Designing a minibinder against a Paenibacillus NAD(+) diphosphatase

The target is an NAD(+) diphosphatase from an unclassified Paenibacillus, possibly just one domain of the enzyme.

Target sequence: MSTAVLNRELDRILLIQQYKRKDYILLAGYVNKGENAEVALVREVKEEAGLEVIAYEYMRSQYFAPSNTLMLNYISVADTEDLSAMSDELDHAAWFTLDEAADAILPGSLAESFLLTIIDKLRQGRALEDFTAAVR

The starting design is a helical minibinder of 90 residues: SSYSEEEIIEIAKEIFGENADIPEAIAKLAFEVLIFVFQGFDIPELFDYFKNEYGMSEENFEKMLYYFLEQMKDSGDEDLERIAEEYLNQ

Predicted complex (target, then binder):
């Protein structure tokens, strides 16, 4: 799965650097066999960024049958912006305003397309109450 | 042009062992290709990952990559079809 991680105020997005690359990308991780997608979402954001997810929204999925592979795209909302517990598996992570994130994400990627869809949705007006509250 | 499921099974056995859950192993490899393609990594970057992570030879990487790209092209998902065609034309 992949996720755009928003701050509580819904005006900043977390982007990461990983695999010794300078390009900014979205946070992504595995859904373990037998794990609910939303449980995996909360776990991955906590493990990678050290953030507590308080709300989320399912955006879409992409499936191709012969390899039985499912890609899930989510929005996550974090409780705080505090990255002090970030995993050392990430080379870097930072909070970007919506315009900064659109400029920073690797251009031409599906991740960019997904991010721009999220930014447009936020600019049309969203409140924290519009998201599904995370169950711990 | 097309790579067989038998070739991918052999690659998975080489990486994870003869006694591994082969369907699960193939799904893991497919997901890693999918996530890096989603993030916009190029073919040399994908090869570096699979070489470093699994010791994968360039020959086996190409077999695996094109097998999964063909599946993405035939997936019925417009985004996956478009991006797979882009990679296959490189």

The site includes the target's strand residues F64 and M71, helical residues P66, S67, L110 and A111, and loop residues Y19, R21, I25 and Y30. All structures and changes in binding described here come from a model's predictions, with no laboratory measurement. Each design mutates the template, the best binder so far, and is compared with it. Mutations always name binder residues.

1. The mutations are E7D, Q39Y, Q71E and D79E. E7 makes no steady contact. Q39 hydrogen-bonds to the backbone of target L26, Q71 to that of target S67, and D79 forms a salt bridge with target R60. The predicted effect is strongly negative, so the template stays. Y39 keeps its bond and E79 finds a new one to target S113, but E71 touches only target P66. Binder I35 and F38 also leave target M71, suggesting a loosened hydrophobic center.

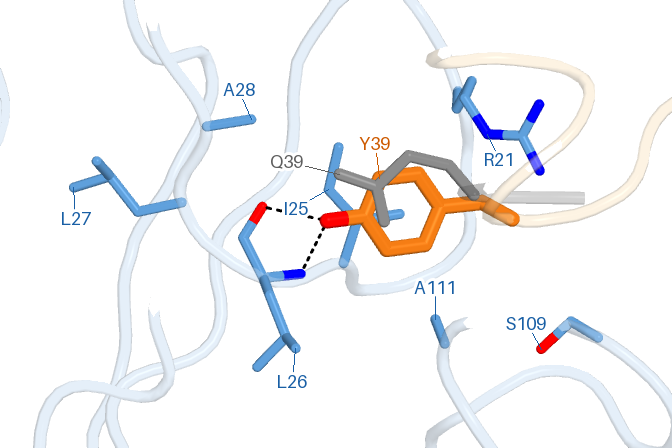
Q39Y near target I25, L26 and A111, with the old side chain gray, the new one orange and target residues blue. Only one of the repeated predictions is pictured each time, with dashes for its possible hydrogen bonds; some don't hold up in repeat predictions, and the text doesn't count them.

2. This design combines A30W, F41Y, D79Q and I83V. A30 grazes target F64, S67 and T69, F41 rests against target Y19, R21 and I25, D79 pairs with target R60, and I83 touches target L110. By the model, it is far less likely to bind and has no reliable placement. Tryptophan may not fit where alanine sat, though that mutation is not tested alone.

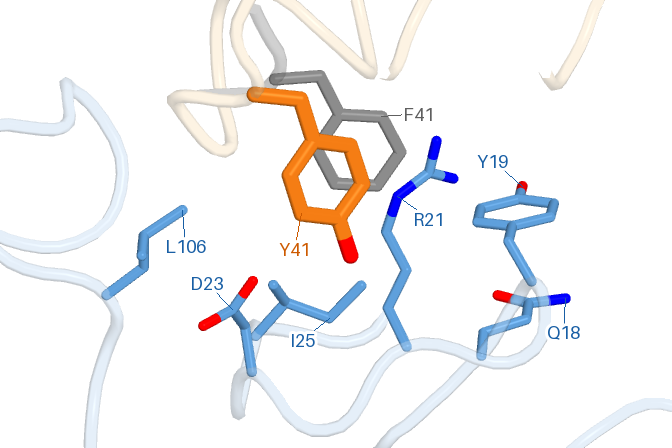
F41Y beside target Y19, R21 and I25.

3. A27R, Q71E and M72F change the face toward the target's 64–69 stretch. A27 only brushes target S67 and T69, Q71 meets target F64, P66 and the S67 backbone, and M72 lies against target F64. The predicted effect is positive, and this becomes the template. R27 reaches target N68 and T69, with a backbone hydrogen bond to the latter. E71 adds a hydrogen bond to target S67, and F72 sets a ring against target F64. Together these may outweigh the lost salt bridge between binder D79 and target R60.

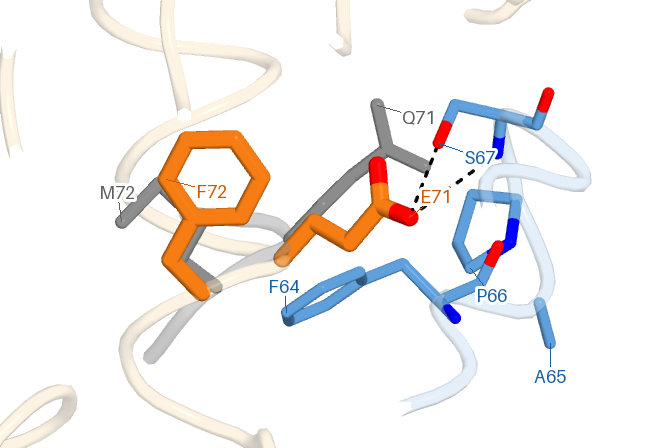
Q71E and M72F beside target F64, P66 and S67.

4. F31Y, F38L and F41L replace three phenylalanines. F31 covers target G29, Y30 and M71, and F41 meets target Y19, R21 and I25. F38 nestles among target S2, M71, L110, A111 and F114, bonding backbone to backbone with L110 and A111. Binding is much less likely by the model, which cannot settle on a complex. The leucines may underfill space that suits flat rings.

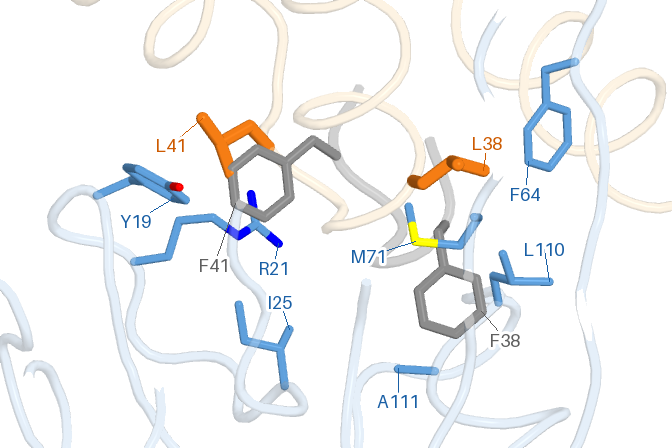
F38L and F41L with target Y19, I25, M71 and L110.

5. Next come F38W, G40F and D79L. F38 and D79 both touch target L110, while loop residue G40 skims target R21, L106 and S109. The predicted effect is heavily negative, with no trustworthy binding geometry. Larger rings could crowd this patch, and the loop may need glycine's flexibility.

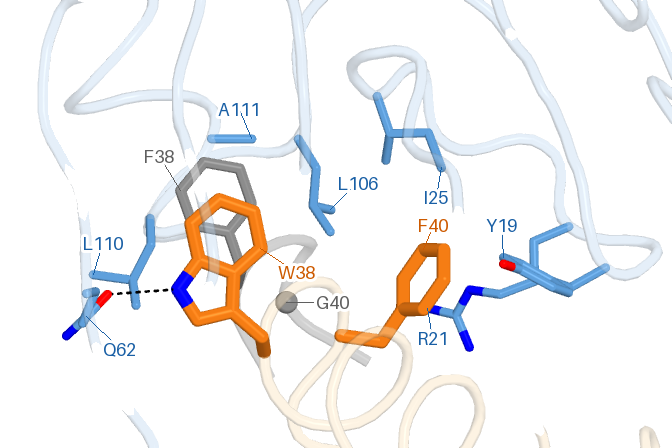
F38W and G40F near target R21, L106, L110 and A111.

6. L34F is the sole mutation, at a helix 2 position lying against target F64 and M71. The model rates this design far less likely to bind. F34 keeps M71 but loses F64, and the distant salt bridge from binder D21 to target K33 disappears. In this template, the bulkier ring seems to shift how the binder sits.

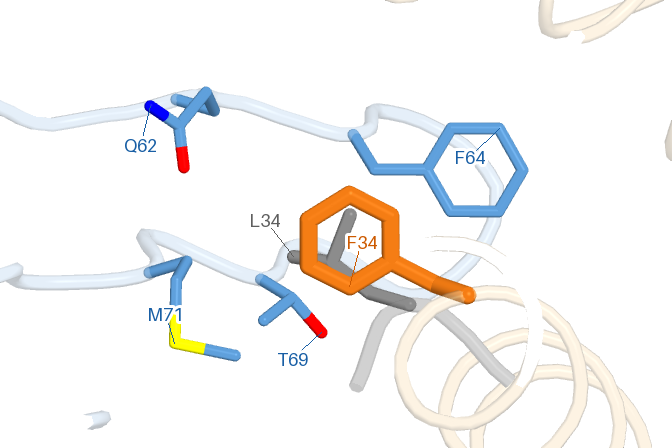
L34F near target F64 and M71.

7. L46M changes a helix 3 residue with no steady target contact. The predicted effect is positive, and M46 is carried forward. It too stays off the target, and the only new encounter brings binder E45 near the like-charged target D23. The contacts do not explain the gain.

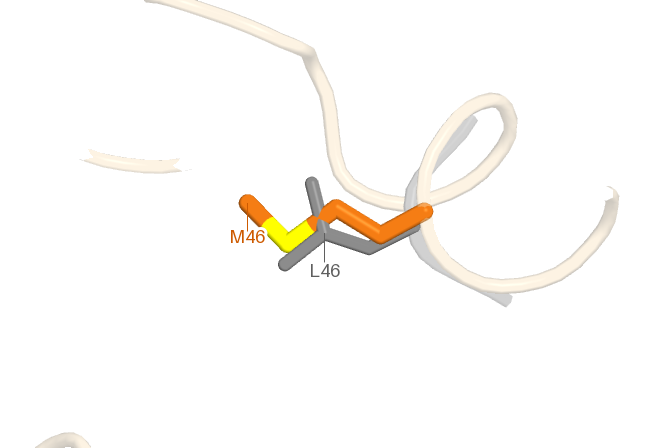
L46M, with no target residue close enough to be drawn.

8. The mutations are R27S, F36L, F41R and E71L. R27 bonds with target T69, E71 bonds with target S67, and F36 and F41 both meet target Y19. This design is much less likely to bind, by the model, and its position on the target is uncertain. Removing polar partners from one patch and aromatic cover from another is a plausible cause, as is introducing arginine near target R21.

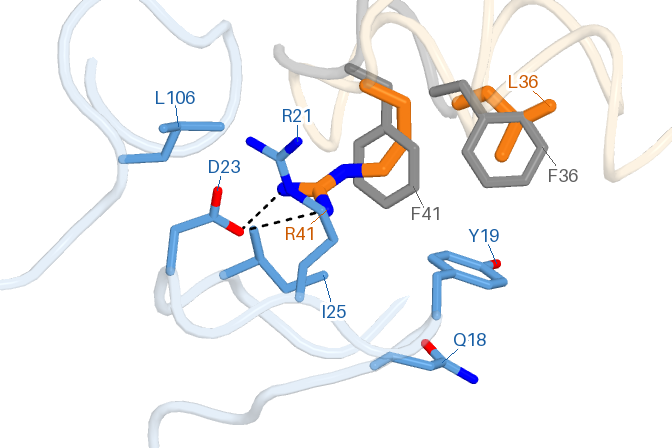
F41R and F36L near target Y19, R21 and I25.

9. Y67F removes the hydroxyl from a helix 4 residue that grazes target P66. The predicted effect is neutral, and the template keeps tyrosine. F67 settles against that proline and binder E71 gains a bond to the backbone of target A65, apparently without net benefit.

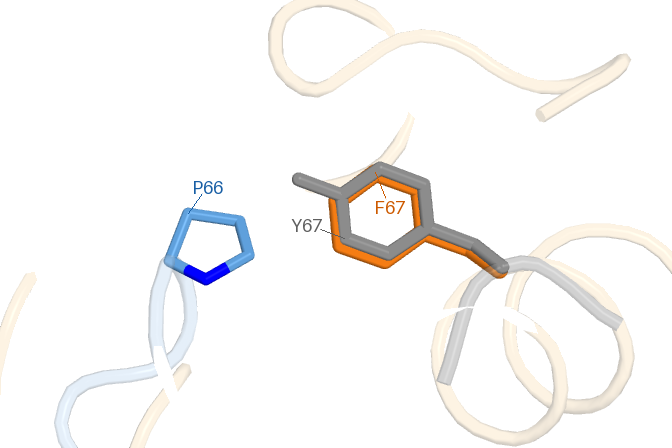
Y67F beside target P66.

10. R27N, F38W, Q39L and S75L arrive together. R27 contacts target N68 and T69, F38 sits by target L110 and A111, Q39 bonds to the backbone of target L26, and S75 has a backbone hydrogen bond with target Q62. The predicted chance of binding falls sharply, and no dependable complex emerges. Tryptophan at 38 is shared with design 5, making crowding a suspect, but leucine also lacks glutamine's bonding group.

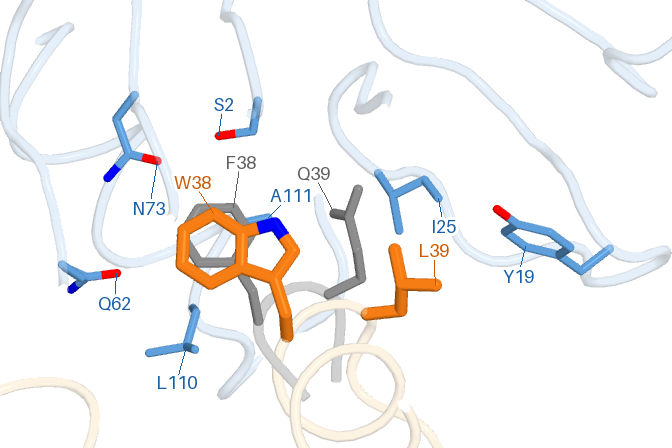
F38W and Q39L near target I25, L110 and A111.

11. This design carries K28E, Y49K, F72L and L80I. K28 lies along target Y30, Y49 meets target Y19, and F72 and L80 both touch target F64. The predicted effect is large and negative. E28 hardly reaches Y30, I80 moves to target Q62 and L110, and binder R27 loses target T69. K49 and L72 keep their partners, but probably cover those rings less well.

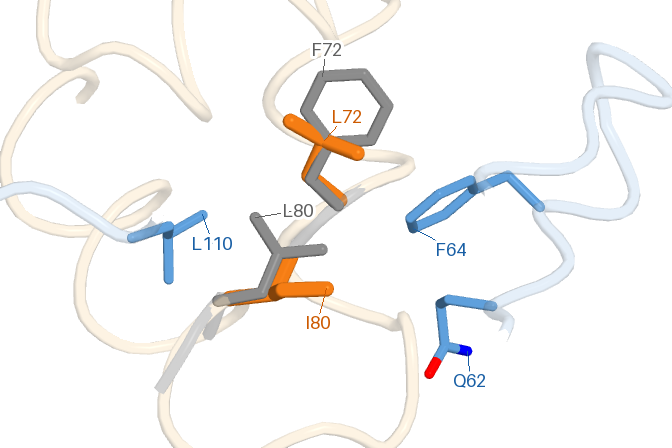
L80I and F72L around target Q62, F64 and L110.

12. The mutations are E45D, F72E and S75M. E45 forms a salt bridge with target R21, F72 and S75 touch target F64, and S75 also bonds with target Q62. By the model, the result is far less likely to bind. D45 keeps the bridge, but M75 has no steady contact. E72 bonds to the backbone of target A65 while placing a charge against F64, probably a poor trade for a hydrophobic ring.

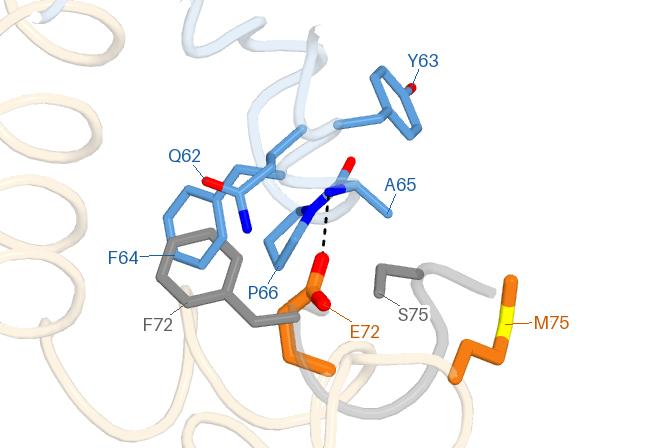
F72E and S75M near target Q62, F64 and A65.

13. I35K, E71R and I83L alter residues touching target A28 and M71, target F64, P66 and S67, and target L110, respectively. The model predicts a strongly negative effect. L83 keeps its partner, but R71 loses the hydrogen bonds to S67. K35 gives up M71 and bonds to target Y19, which may not repay the cost of bringing a charge into a hydrophobic patch.

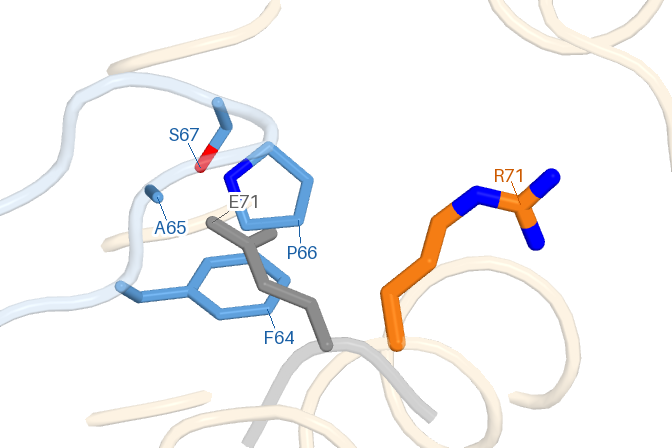
E71R beside target F64, P66 and S67.

14. Here the mutations are Q39Y, F68G and F72H. Q39 meets target I25 and L26, F68 touches target S67, and F72 lies against target F64. The design is much less likely to bind, by the model, which cannot place it with confidence. Glycine may destabilize helix 4, and histidine offers F64 a more polar partner.

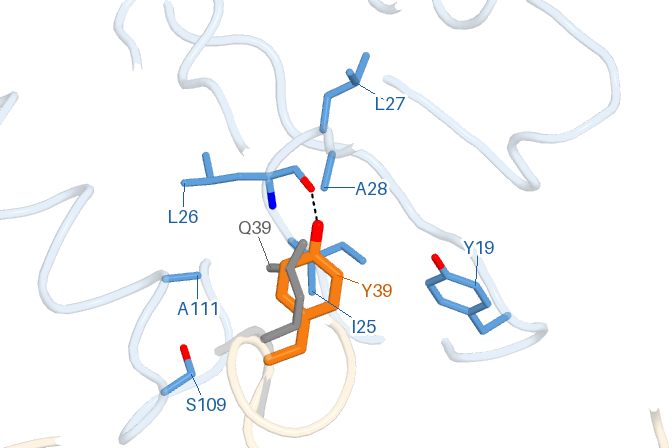
Q39Y near target I25, L26 and A111.

15. This design has F41Y, E45G, Y49F and D79S. F41 and Y49 touch target Y19, E45 pairs with target R21, and D79 brushes target L110 and S113. The predicted effect is negative, and the template is unchanged. Both new rings keep their partners, and S79 still grazes L110. G45 cannot form the salt bridge; binder D42 takes it over, perhaps compensating only in part.

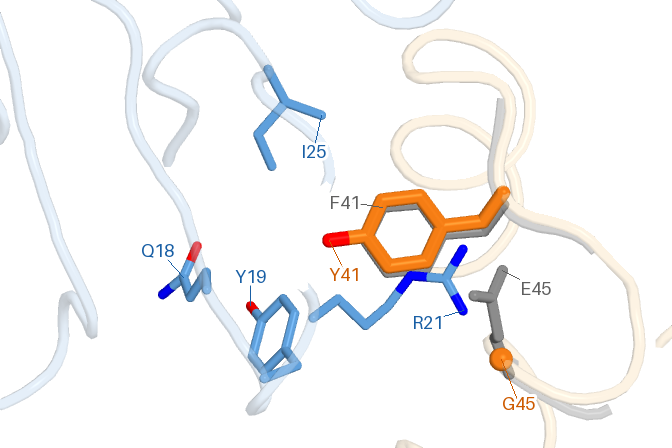
F41Y and E45G near target Y19, R21 and I25.

16. The mutations are E5L, I26V, L34F and D79E. E5 has no steady contact, I26 touches target S67, L34 meets target F64 and M71, and D79 brushes target L110 and S113. By the model, this design is more likely to bind, and it becomes the template. L5 grazes target P66, V26 keeps S67, and the longer E79 lies against L110 and hydrogen-bonds to S113. Unlike in design 6, F34 holds both F64 and M71. Its fit seems to depend on the rest of the binder, and no one mutation can take the credit.

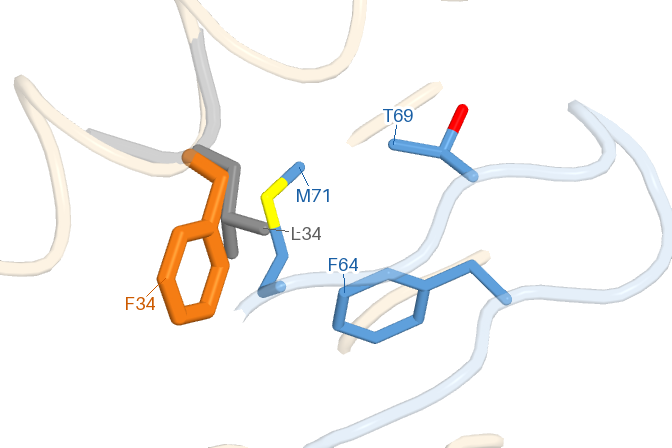
L34F with target F64, T69 and M71.

17. F34W, Q39F, F41V and I83W are combined. F34 touches target F64 and M71, Q39 bonds to target L26, F41 spans target Y19, R21 and I25, and I83 meets target L110. The predicted effect is sharply negative. W34 bonds to target Q62 but leaves F64, F39 loses the hydrogen bond, and V41 reaches only R21. W83 spreads onto target G108 and S109, but the added contacts apparently cannot replace those lost.

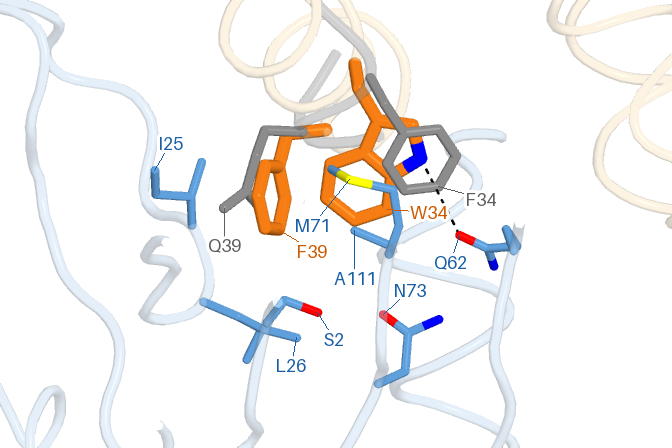
Q39F and F34W near target I25, L26, Q62 and M71.

18. E7D and I15V change helix 1 residues with no steady contact, while I83V shortens a side chain touching target L110. The model finds this design about as likely to bind as the template, which stays. V83 still reaches L110, so the extra carbon of isoleucine seems dispensable.

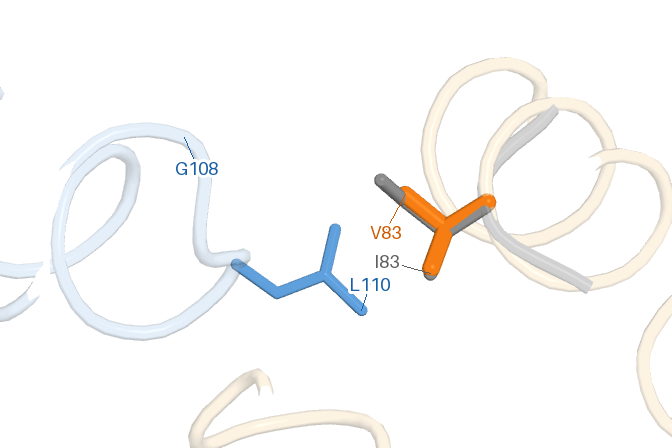
I83V beside target G108 and L110.

19. The mutations are V26A, R27Q, K28T and L80H. The old residues touch, in order, target S67, target N68 and T69, target Y30, and target F64. The predicted effect is strongly negative. A26 loses contact, Q27 only skims the surface, and H80 leaves F64. T28 makes a backbone hydrogen bond with Y30, but binder E24 loses that tyrosine and binder D21 loses target K33. The shorter side chains may leave this end of helix 2 poorly anchored.

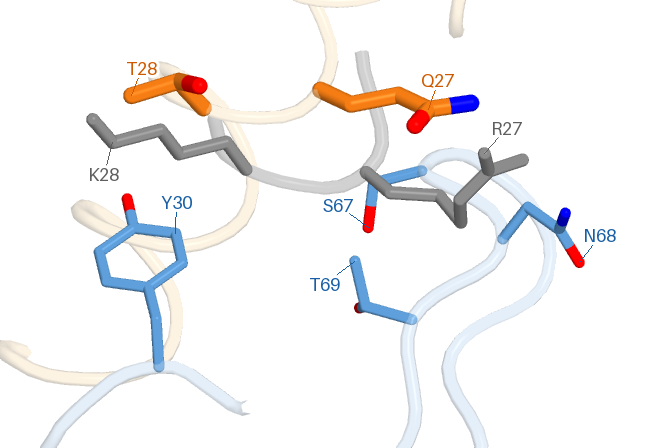
R27Q and K28T near target Y30, N68 and T69.

The best overall is design 16, which the model rates far more likely to bind than the start, with a confidently predicted interface. It carries E5L, I26V, A27R, L34F, L46M, Q71E, M72F and D79E.

Final sequence: SSYSLEEIIEIAKEIFGENADIPEAVRKLAFEVFIFVFQGFDIPEMFDYFKNEYGMSEENFEKMLYYFLEEFKDSGDEELERIAEEYLNQ

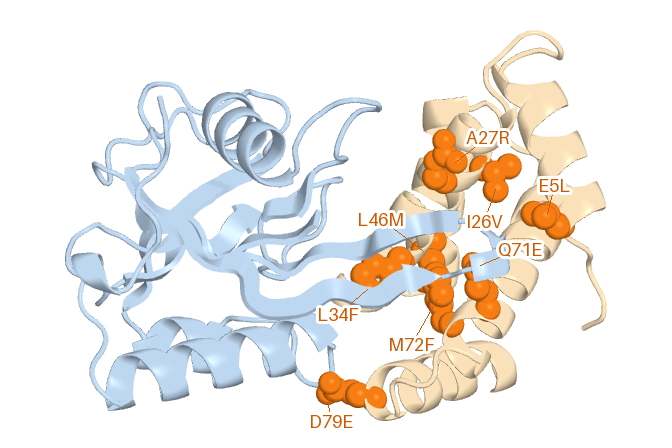
The final complex, with the target pale blue, the binder pale orange and side chains that differ from the start as orange spheres.

The predictions favor a hydrophobic helix 2 at the center. Binder F31 and position 34 cover target M71, I35 meets target A28, and F38 sits against target L110, A111 and F114. Binder F72 and L80 suit target F64, while F36, F41 and Y49 gather around target Y19. Phenylalanine at 34 is favored only in combination, and position 83 accepts isoleucine or valine.

Around that center, the predictions favor polar side chains with enough reach: Q39 for the backbone of target L26, R27 for target N68 and T69, E71 for target S67, E79 for target S113, and acids facing target R21 and K33. They disfavor tryptophan at 30, 34 or 38, smaller residues at 27, 38 or 41, nonpolar or aromatic replacements for Q39, and charges at 35 or 72. These cautions come from grouped mutations, so each remains an inference about its position.